# A nanobody against the helical face of a Sulfolobales toxin

The surface this nanobody covers is mostly helical, with exposed methionine, leucine and aromatic side chains set among charged ones, many of them acidic. It belongs to a toxin from the archaeal order Sulfolobales.

Target sequence: MVCEKWELKFMFRKRINDLEELSEFLASEFPHEEVVMLIFDKLYLLREDPKKYAREKLKNQTDKDGRPLFSIEVTGDIRIIYSFDSKGCTVFIWRIGKHKKAYRF

Starting nanobody: EVQLVESGGGVVQPGGSLRLSCAASGFTIGNYFMSWVRQAPGKGPEWVSYISDDGALIRYADSVKGRFTISRDNSKNTLYLQMNSLRPEDTALYYCAKPGLYELLKLRRLSSQGTLVTVSS

Backbone model:
Amino acid sequence: MVCEKWELKFMFRKRINDLEELSEFLASEFPHEEVVMLIFDKLYLLREDPKKYAREKLKNQTDKDGRPLFSIEVTGDIRIIYSFDSKGCTVFIWRIGKHKKAYRF
Amino acid sequence: EVQLVESGGGVVQPGGSLRLSCAASGFTIGNYFMSWVRQAPGKGPEWVSYISDDGALIRYADSVKGRFTISRDNSKNTLYLQMNSLRPEDTALYYCAKPGLYELLKLRRLSSQGTLVTVSS
Repeated sequence: MVCEKWELKFMFRKRINDLEELSEFLASEFPHEEVVMLIFDKLYLLREDPKKYAREKLKNQTDKDGRPLFSIEVTGDIRIIYSFDSKGCTVFIWRIGKHKKAYRF
Repeated sequence: EVQLVESGGGVVQPGGSLRLSCAASGFTIGNYFMSWVRQAPGKGPEWVSYISDDGALIRYADSVKGRFTISRDNSKNTLYLQMNSLRPEDTALYYCAKPGLYELLKLRRLSSQGTLVTVSS
């Protein structure tokens, strides 16, 4: 059995309960509407298949529960950092922002 | 096989209206955030509008706000763009896109033909 559709879960300090709240949060963090559109574009690719669309698996980096961290590129310098759980068909979104050498969650 | 077929373009005078359609096959648009993107001659792609899978979140580029309306009919697997008060600067080839296709358009790897909108007197 493989996941037909992945649920996104946002692991931000600020709670995000629906798409409207997510949109407002992203608009506050990214003033250019095209960047917000591209973030949604990439989030929906992760809903389809988080393994297929990864830019890279981050070497020796895991989330707080030991899952490998991955990135997907939004722009040349903006990344979405995520992990996923195939058993629960869930993608955990840890950070949307500028590229870093290392992440801690 | 994922296919998107745009239609409804044409030649109109400034102030005119057109309704674009995008028929999807090979996937269910109801599962996806969908967008309209346009490319004017000699220019790079410009996003126009996007709409969430359930239709509750809708956004427009500043240049088209108040004039264009995006909509979707998930039962017909179809996306629409109603364009009113058209201006010469709206002249472009219009494409619809599922997630991922905007990047392919920038690379000129998109297989769809788009639909041409020409606004001129």

Residues are numbered sequentially along each chain, with no antibody scheme. Every structure and outcome here is computed rather than measured, and shifts in binding reflect how a structure predictor rates each variant's interface. Each round makes changes to the incumbent, the best design so far, and is judged against it.

## CDR1, CDR2 and the target's aromatic patch

Round 1 combines N31W, Y50Q and D53E and ranks about level with the starting design, which stays the incumbent. The binder's Glu53 does what Asp53 did, hydrogen bonding to target Tyr44 and forming a salt bridge with Arg47. Gln50 keeps the tyrosine's contact with target Met37 and adds a hydrogen bond to its backbone, while Trp31, like the asparagine, only grazes the toxin. Together they bring no clear predicted gain.

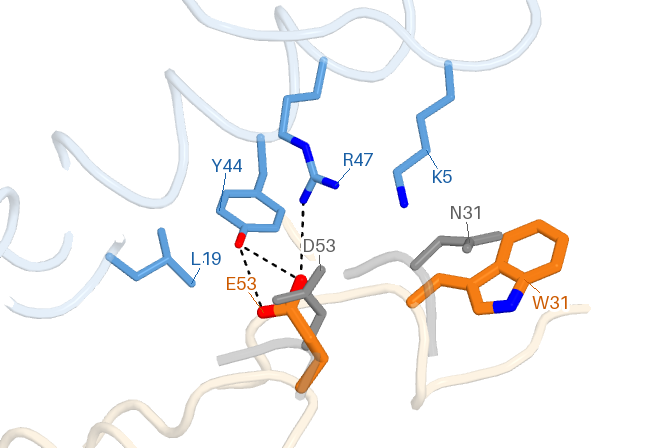
D53E and N31W, with old side chains in gray, new ones in orange, and target Lys5, Leu19, Tyr44 and Arg47 in blue. Throughout, dashed lines are the polar contacts of just the one model drawn; some don't hold up in repeat predictions, and the text doesn't count them.

Round 2 introduces S52Y, L57Y and P99Y, and is predicted to bind far worse. In the incumbent, Leu57 rests against target Ser23 and Phe40, and Pro99 against target Asp41, Tyr44 and Leu45. The variant cannot be placed reliably. Crowding by the larger rings is plausible, though no single change can be blamed.

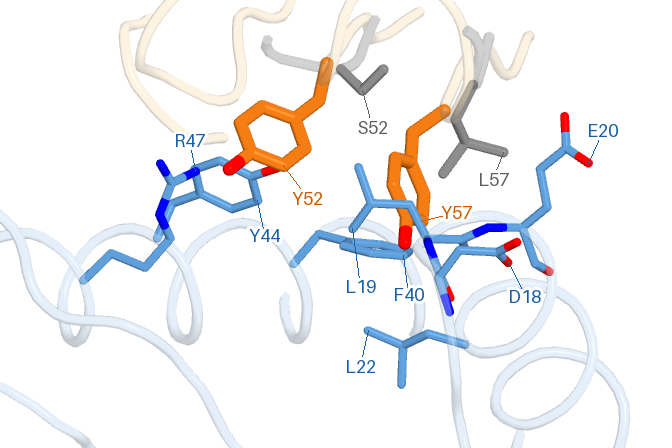
L57Y and S52Y, laid onto the incumbent's pose, near target Leu19, Glu20, Phe40 and Tyr44.

Round 3 tries F33D alone, which ranks far worse. The binder's Phe33 lies against the rings of target Phe40 and Tyr44, and with aspartate there, no convincing complex emerges. A small charged group probably loses that aromatic packing and is also costly to bury.

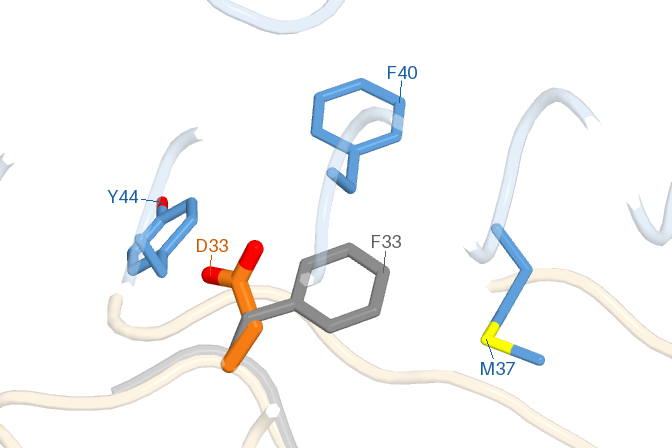
F33D beside target Met37, Phe40 and Tyr44.

In round 4, S52G is expected to hurt. The binder's Ser52 only brushes target Leu19, and glycine makes no lasting contact. So small a loss hardly explains the result, although glycine may make CDR2 more flexible.

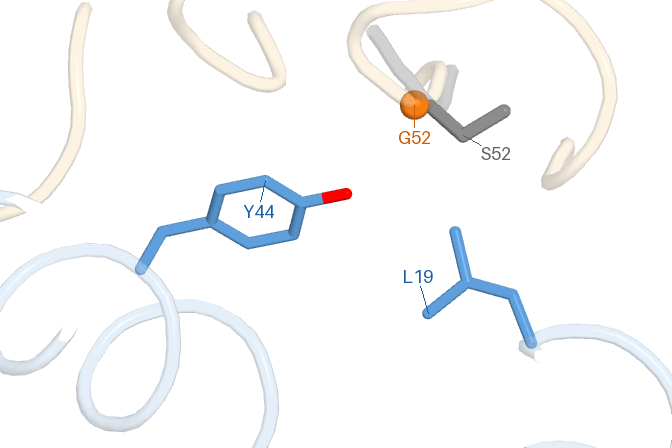
S52G with target Leu19 and Tyr44.

## CDR3 and the flank of CDR2

Round 5 moves to CDR3 with Y102H, and the predicted effect is strongly negative. The binder's Tyr102 hydrogen bonds to target Glu34 while leaning on Met37 and Leu38. The histidine variant has no dependable binding geometry. Its ring can also hydrogen bond, but may be too short and polar to do both jobs.

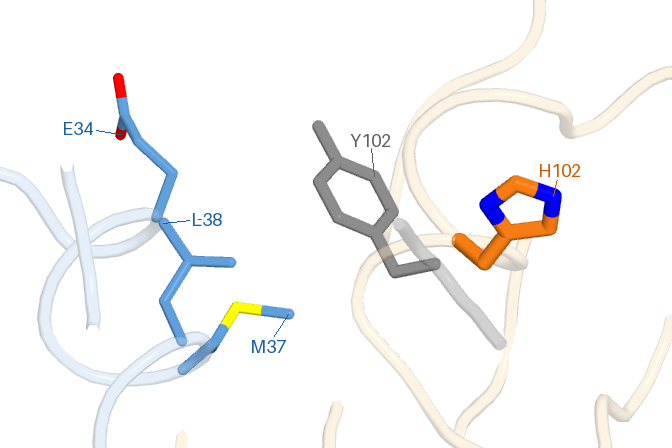
Y102H next to target Glu34, Met37 and Leu38.

Round 6 makes N31G, L57I and Y102G, giving what is expected to be a much weaker binder. Glycine removes the side chain that reached target Glu34, Met37 and Leu38, and isoleucine alters the shape facing target Ser23 and Phe40. The new arrangement is uncertain. Losing the tyrosine is a reasonable suspect, but this round cannot separate the changes.

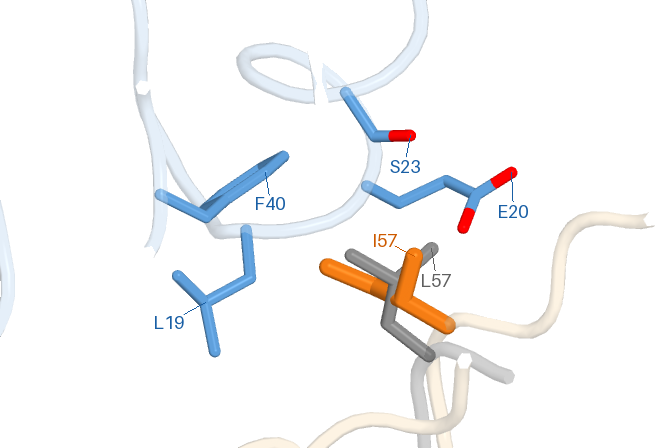
L57I among target Leu19, Glu20, Ser23 and Phe40.

Round 7, with D53E, A56V and Y102G, ranks far worse and yields no trustworthy complex. The binder's Ala56 has no regular partner on the toxin, and Glu53 preserved the aspartate's contacts in round 1. Suspicion again falls on the missing tyrosine, although valine could disturb CDR2.

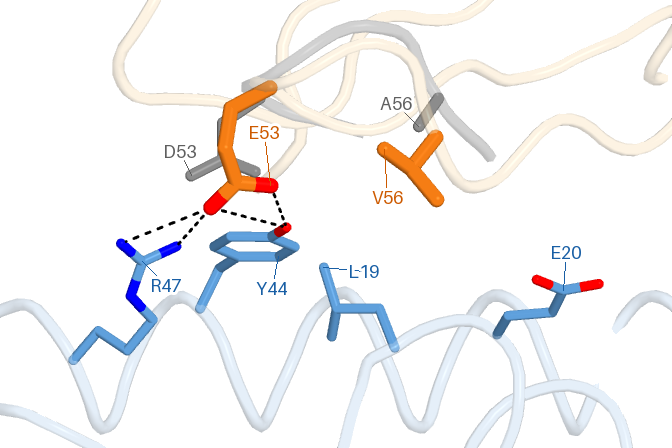
D53E and A56V near target Leu19, Glu20, Tyr44 and Arg47.

Round 8 tests R59T, which is predicted to bind far worse. From the strand just after CDR2, Arg59 forms a salt bridge with target Glu33 and a hydrogen bond with Ser23. Threonine is neutral and much shorter, so it probably cannot replace those links, and the variant's placement becomes unclear.

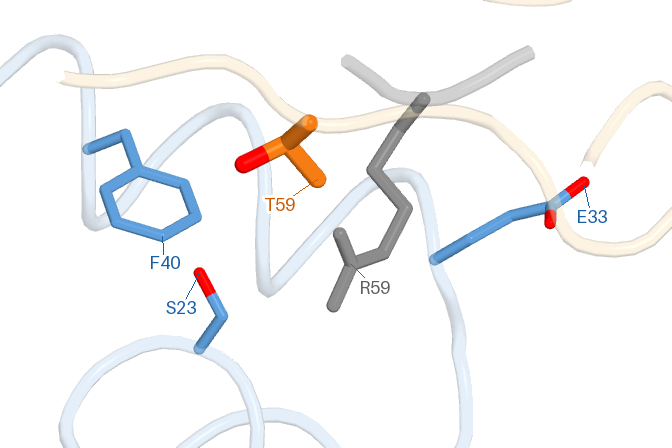
R59T with target Ser23, Glu33 and Phe40.

## Around target Met37 and Phe40

Round 9 brings Y102T and ranks worse. The complex still forms in the model, but Thr102 merely skims target Met37, Leu38 and Asp41, and the hydrogen bond to target Glu34 is gone. A hydroxyl seems of little use here without a long side chain to deliver it.

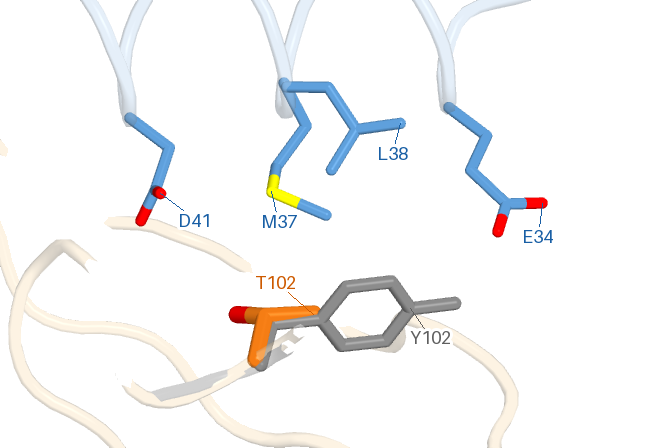
Y102T beside target Glu34, Met37, Leu38 and Asp41.

In round 10, D53E, Y102G and L104E together are expected to hurt. The binder's Leu104 has no consistent contact to lose, whereas Tyr102 gives up its whole side chain, and the pose is unresolved. The drop is milder than in round 7, a difference the contacts do not explain.

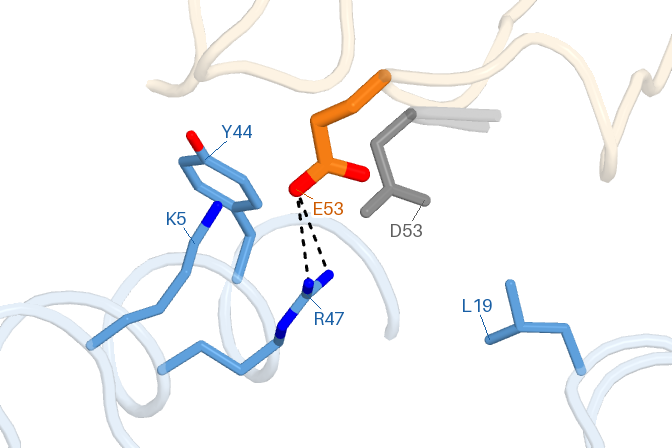
D53E with target Lys5, Leu19, Tyr44 and Arg47.

Round 11 swaps one aromatic for another with F33W, and the predicted effect is sharply negative. Phenylalanine fits against target Phe40 and Tyr44, but the tryptophan variant finds no reliable position. Taken with F33D, this suggests a site that selects for size and shape as well as nonpolar character.

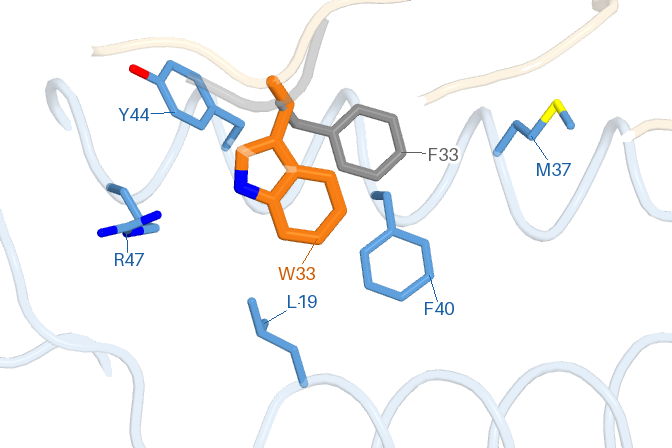
F33W amid target Leu19, Met37, Phe40, Tyr44 and Arg47.

Round 12 tries Y102L, which is expected to give a weaker binder. Leucine sits against target Met37 and Asp41 but loses the contact with Leu38 and cannot hydrogen bond to Glu34. Nonpolar bulk appears to replace only part of what tyrosine supplies. The starting design remains the incumbent.

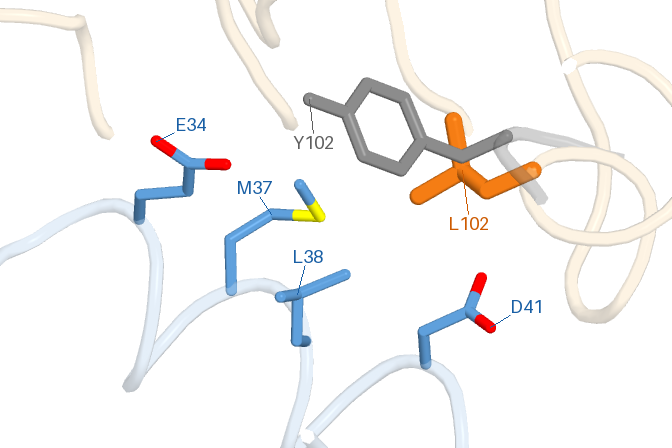
Y102L near target Glu34, Met37, Leu38 and Asp41.

## The CDR1 rim, target Asp41 and the CDR3 loop

Round 13 combines N31W, Y50Q and L107K, and it ranks better, becoming the new incumbent. Where Asn31 only grazed the rim, Trp31 lies against target Glu4 and Lys5 and makes a backbone hydrogen bond with Arg47. Gln50 retains the contact with target Met37 and hydrogen bonds to both its backbone and target Asp41, a role suited to a flexible amide. Elsewhere, the binder's Phe33 gains target Leu19 and its Arg59 gains target Val36, while its Trp47 loses target Glu34.

Neither leucine nor lysine at binder position 107 holds a contact with the toxin. Round 1 shared the other changes, so the difference lies in adding Lys107, keeping Asp53, or both.

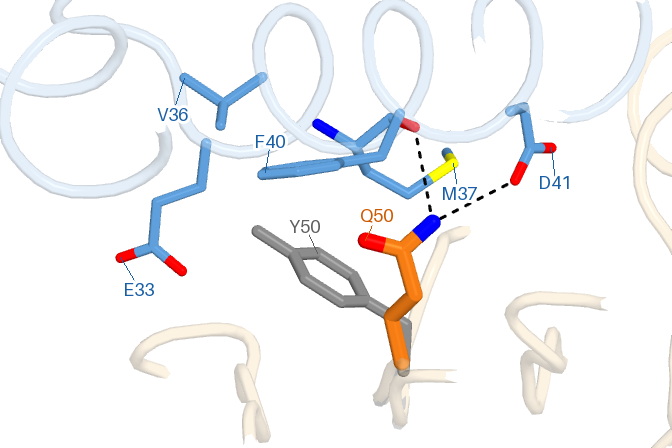
Y50Q among target Glu33, Val36, Met37, Phe40 and Asp41.

Round 14 adds L101Q and is predicted to bind far better, so this change is carried forward too. Neither Leu101 nor Gln101 consistently touches the toxin, so direct contacts do not explain the gain. Perhaps a polar residue favors a different CDR3 shape. In keeping with that idea, this design has salt bridges absent from the starting interface, from binder Glu103 to target Lys42 and from binder Lys106 to target Glu34.

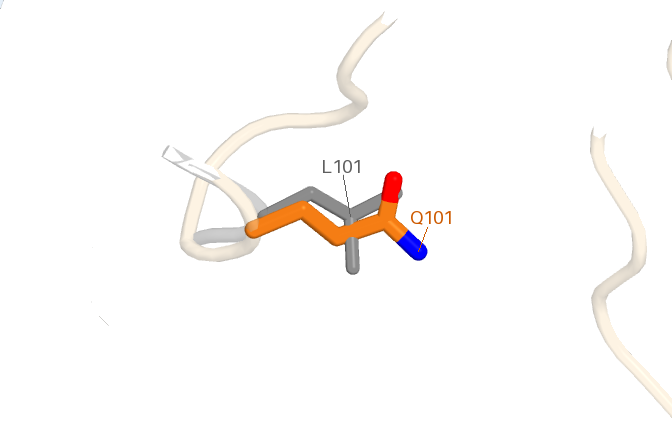
L101Q, with no target residue close enough to be drawn.

Round 15 applies W31G, Q50Y and Y102L, and ranks far worse than the new incumbent. Gly31 only brushes the rim around target Lys5 and Arg47. Tyr50 rests on target Met37 and Phe40 but gives up the glutamine's hydrogen bonds, and Leu102 keeps target Met37 while losing Glu34. The binder's Tyr32 also loses a hydrogen bond to target Glu48, and contacts regained by its Pro99 and Gly100 do not compensate. Y102L was unfavorable alone, but its share of this loss is unknown.

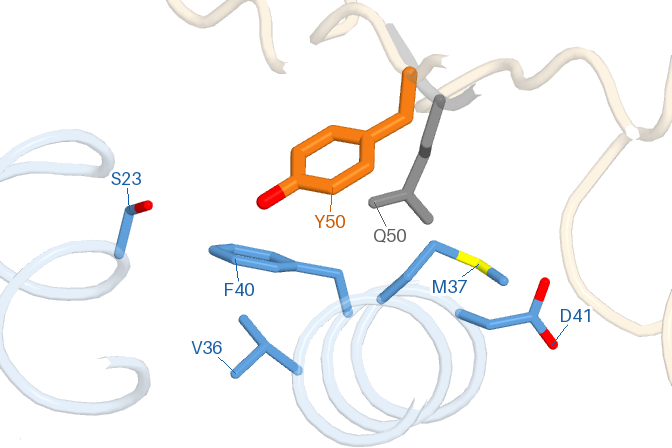
Q50Y with target Ser23, Val36, Met37, Phe40 and Asp41.

## Around target Tyr44, Arg47 and Glu48

Round 16 makes K98T, which is expected to hurt badly. At the base of CDR3, Lys98 forms a salt bridge with target Glu48. Threonine has neither the charge nor the reach, which may be why the variant has no well-defined pose.

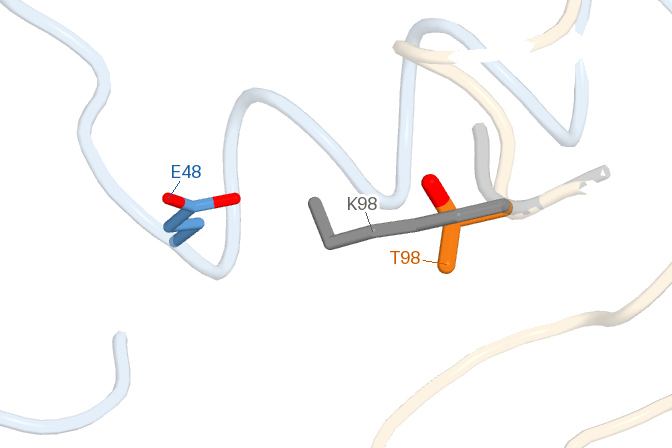
K98T beside target Glu48.

Round 17 joins F33T, D53Q and L57Y, and the variant is predicted to bind far worse. Threonine removes the ring that meets target Leu19, Phe40 and Tyr44, and glutamine removes the charge paired with target Arg47. Tyrosine adds bulk where leucine fits against target Leu19, Glu20 and Ser23. With no credible complex to inspect, any of these could contribute.

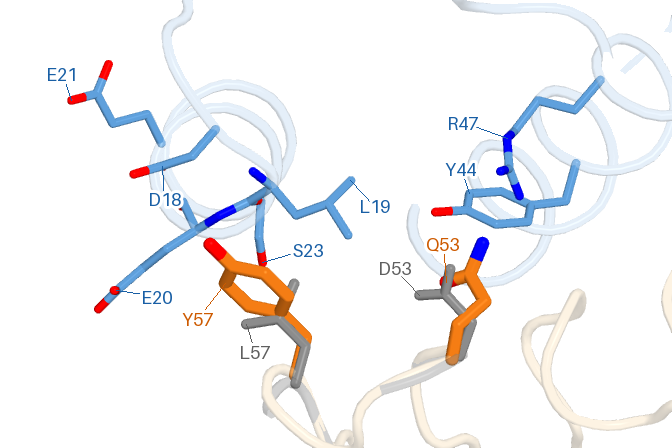
L57Y and D53Q, laid onto the incumbent's pose, near target Leu19, Glu20, Ser23, Tyr44 and Arg47.

## The whole interface

The best design is the one from round 14, carrying N31W, Y50Q, L101Q and L107K. It is expected to be a much stronger binder than the starting nanobody.

Final sequence: EVQLVESGGGVVQPGGSLRLSCAASGFTIGWYFMSWVRQAPGKGPEWVSQISDDGALIRYADSVKGRFTISRDNSKNTLYLQMNSLRPEDTALYYCAKPGQYELLKKRRLSSQGTLVTVSS

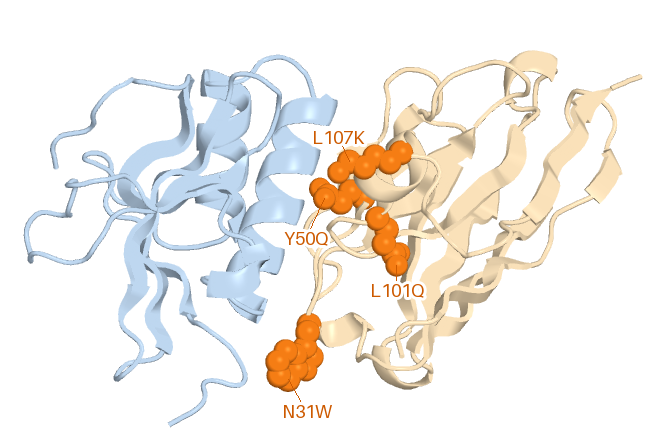
The final complex, with the target in pale blue, the binder in pale orange and the side chains changed by N31W, Y50Q, L101Q and L107K as orange spheres.

The predictions favor particular aromatics over the toxin's nonpolar surface. Binder position 33 prefers phenylalanine, against target Leu19, Phe40 and Tyr44, to either an acid or a larger ring. Position 102 prefers tyrosine, which both covers target Met37 and hydrogen bonds to Glu34. Histidine, threonine and leucine all fall short there.

Around those rings, the predictions favor long, positive side chains facing the acids: binder Arg59 for target Glu33, and binder Lys98 for target Glu48. The best design also keeps Asp53 opposite target Tyr44 and Arg47, along with its compact Leu57 and Pro99, though none of these was changed alone.

The predicted gains come from Trp31 at the rim, a hydrogen-bonding Gln50 and Lys107, which are supported only as a set, and from Gln101, which helps without a direct contact. The changes to avoid are those that resize the key aromatics, shorten the basic residues to threonine, put glycine at position 52 or crowd the interface with several new rings at once.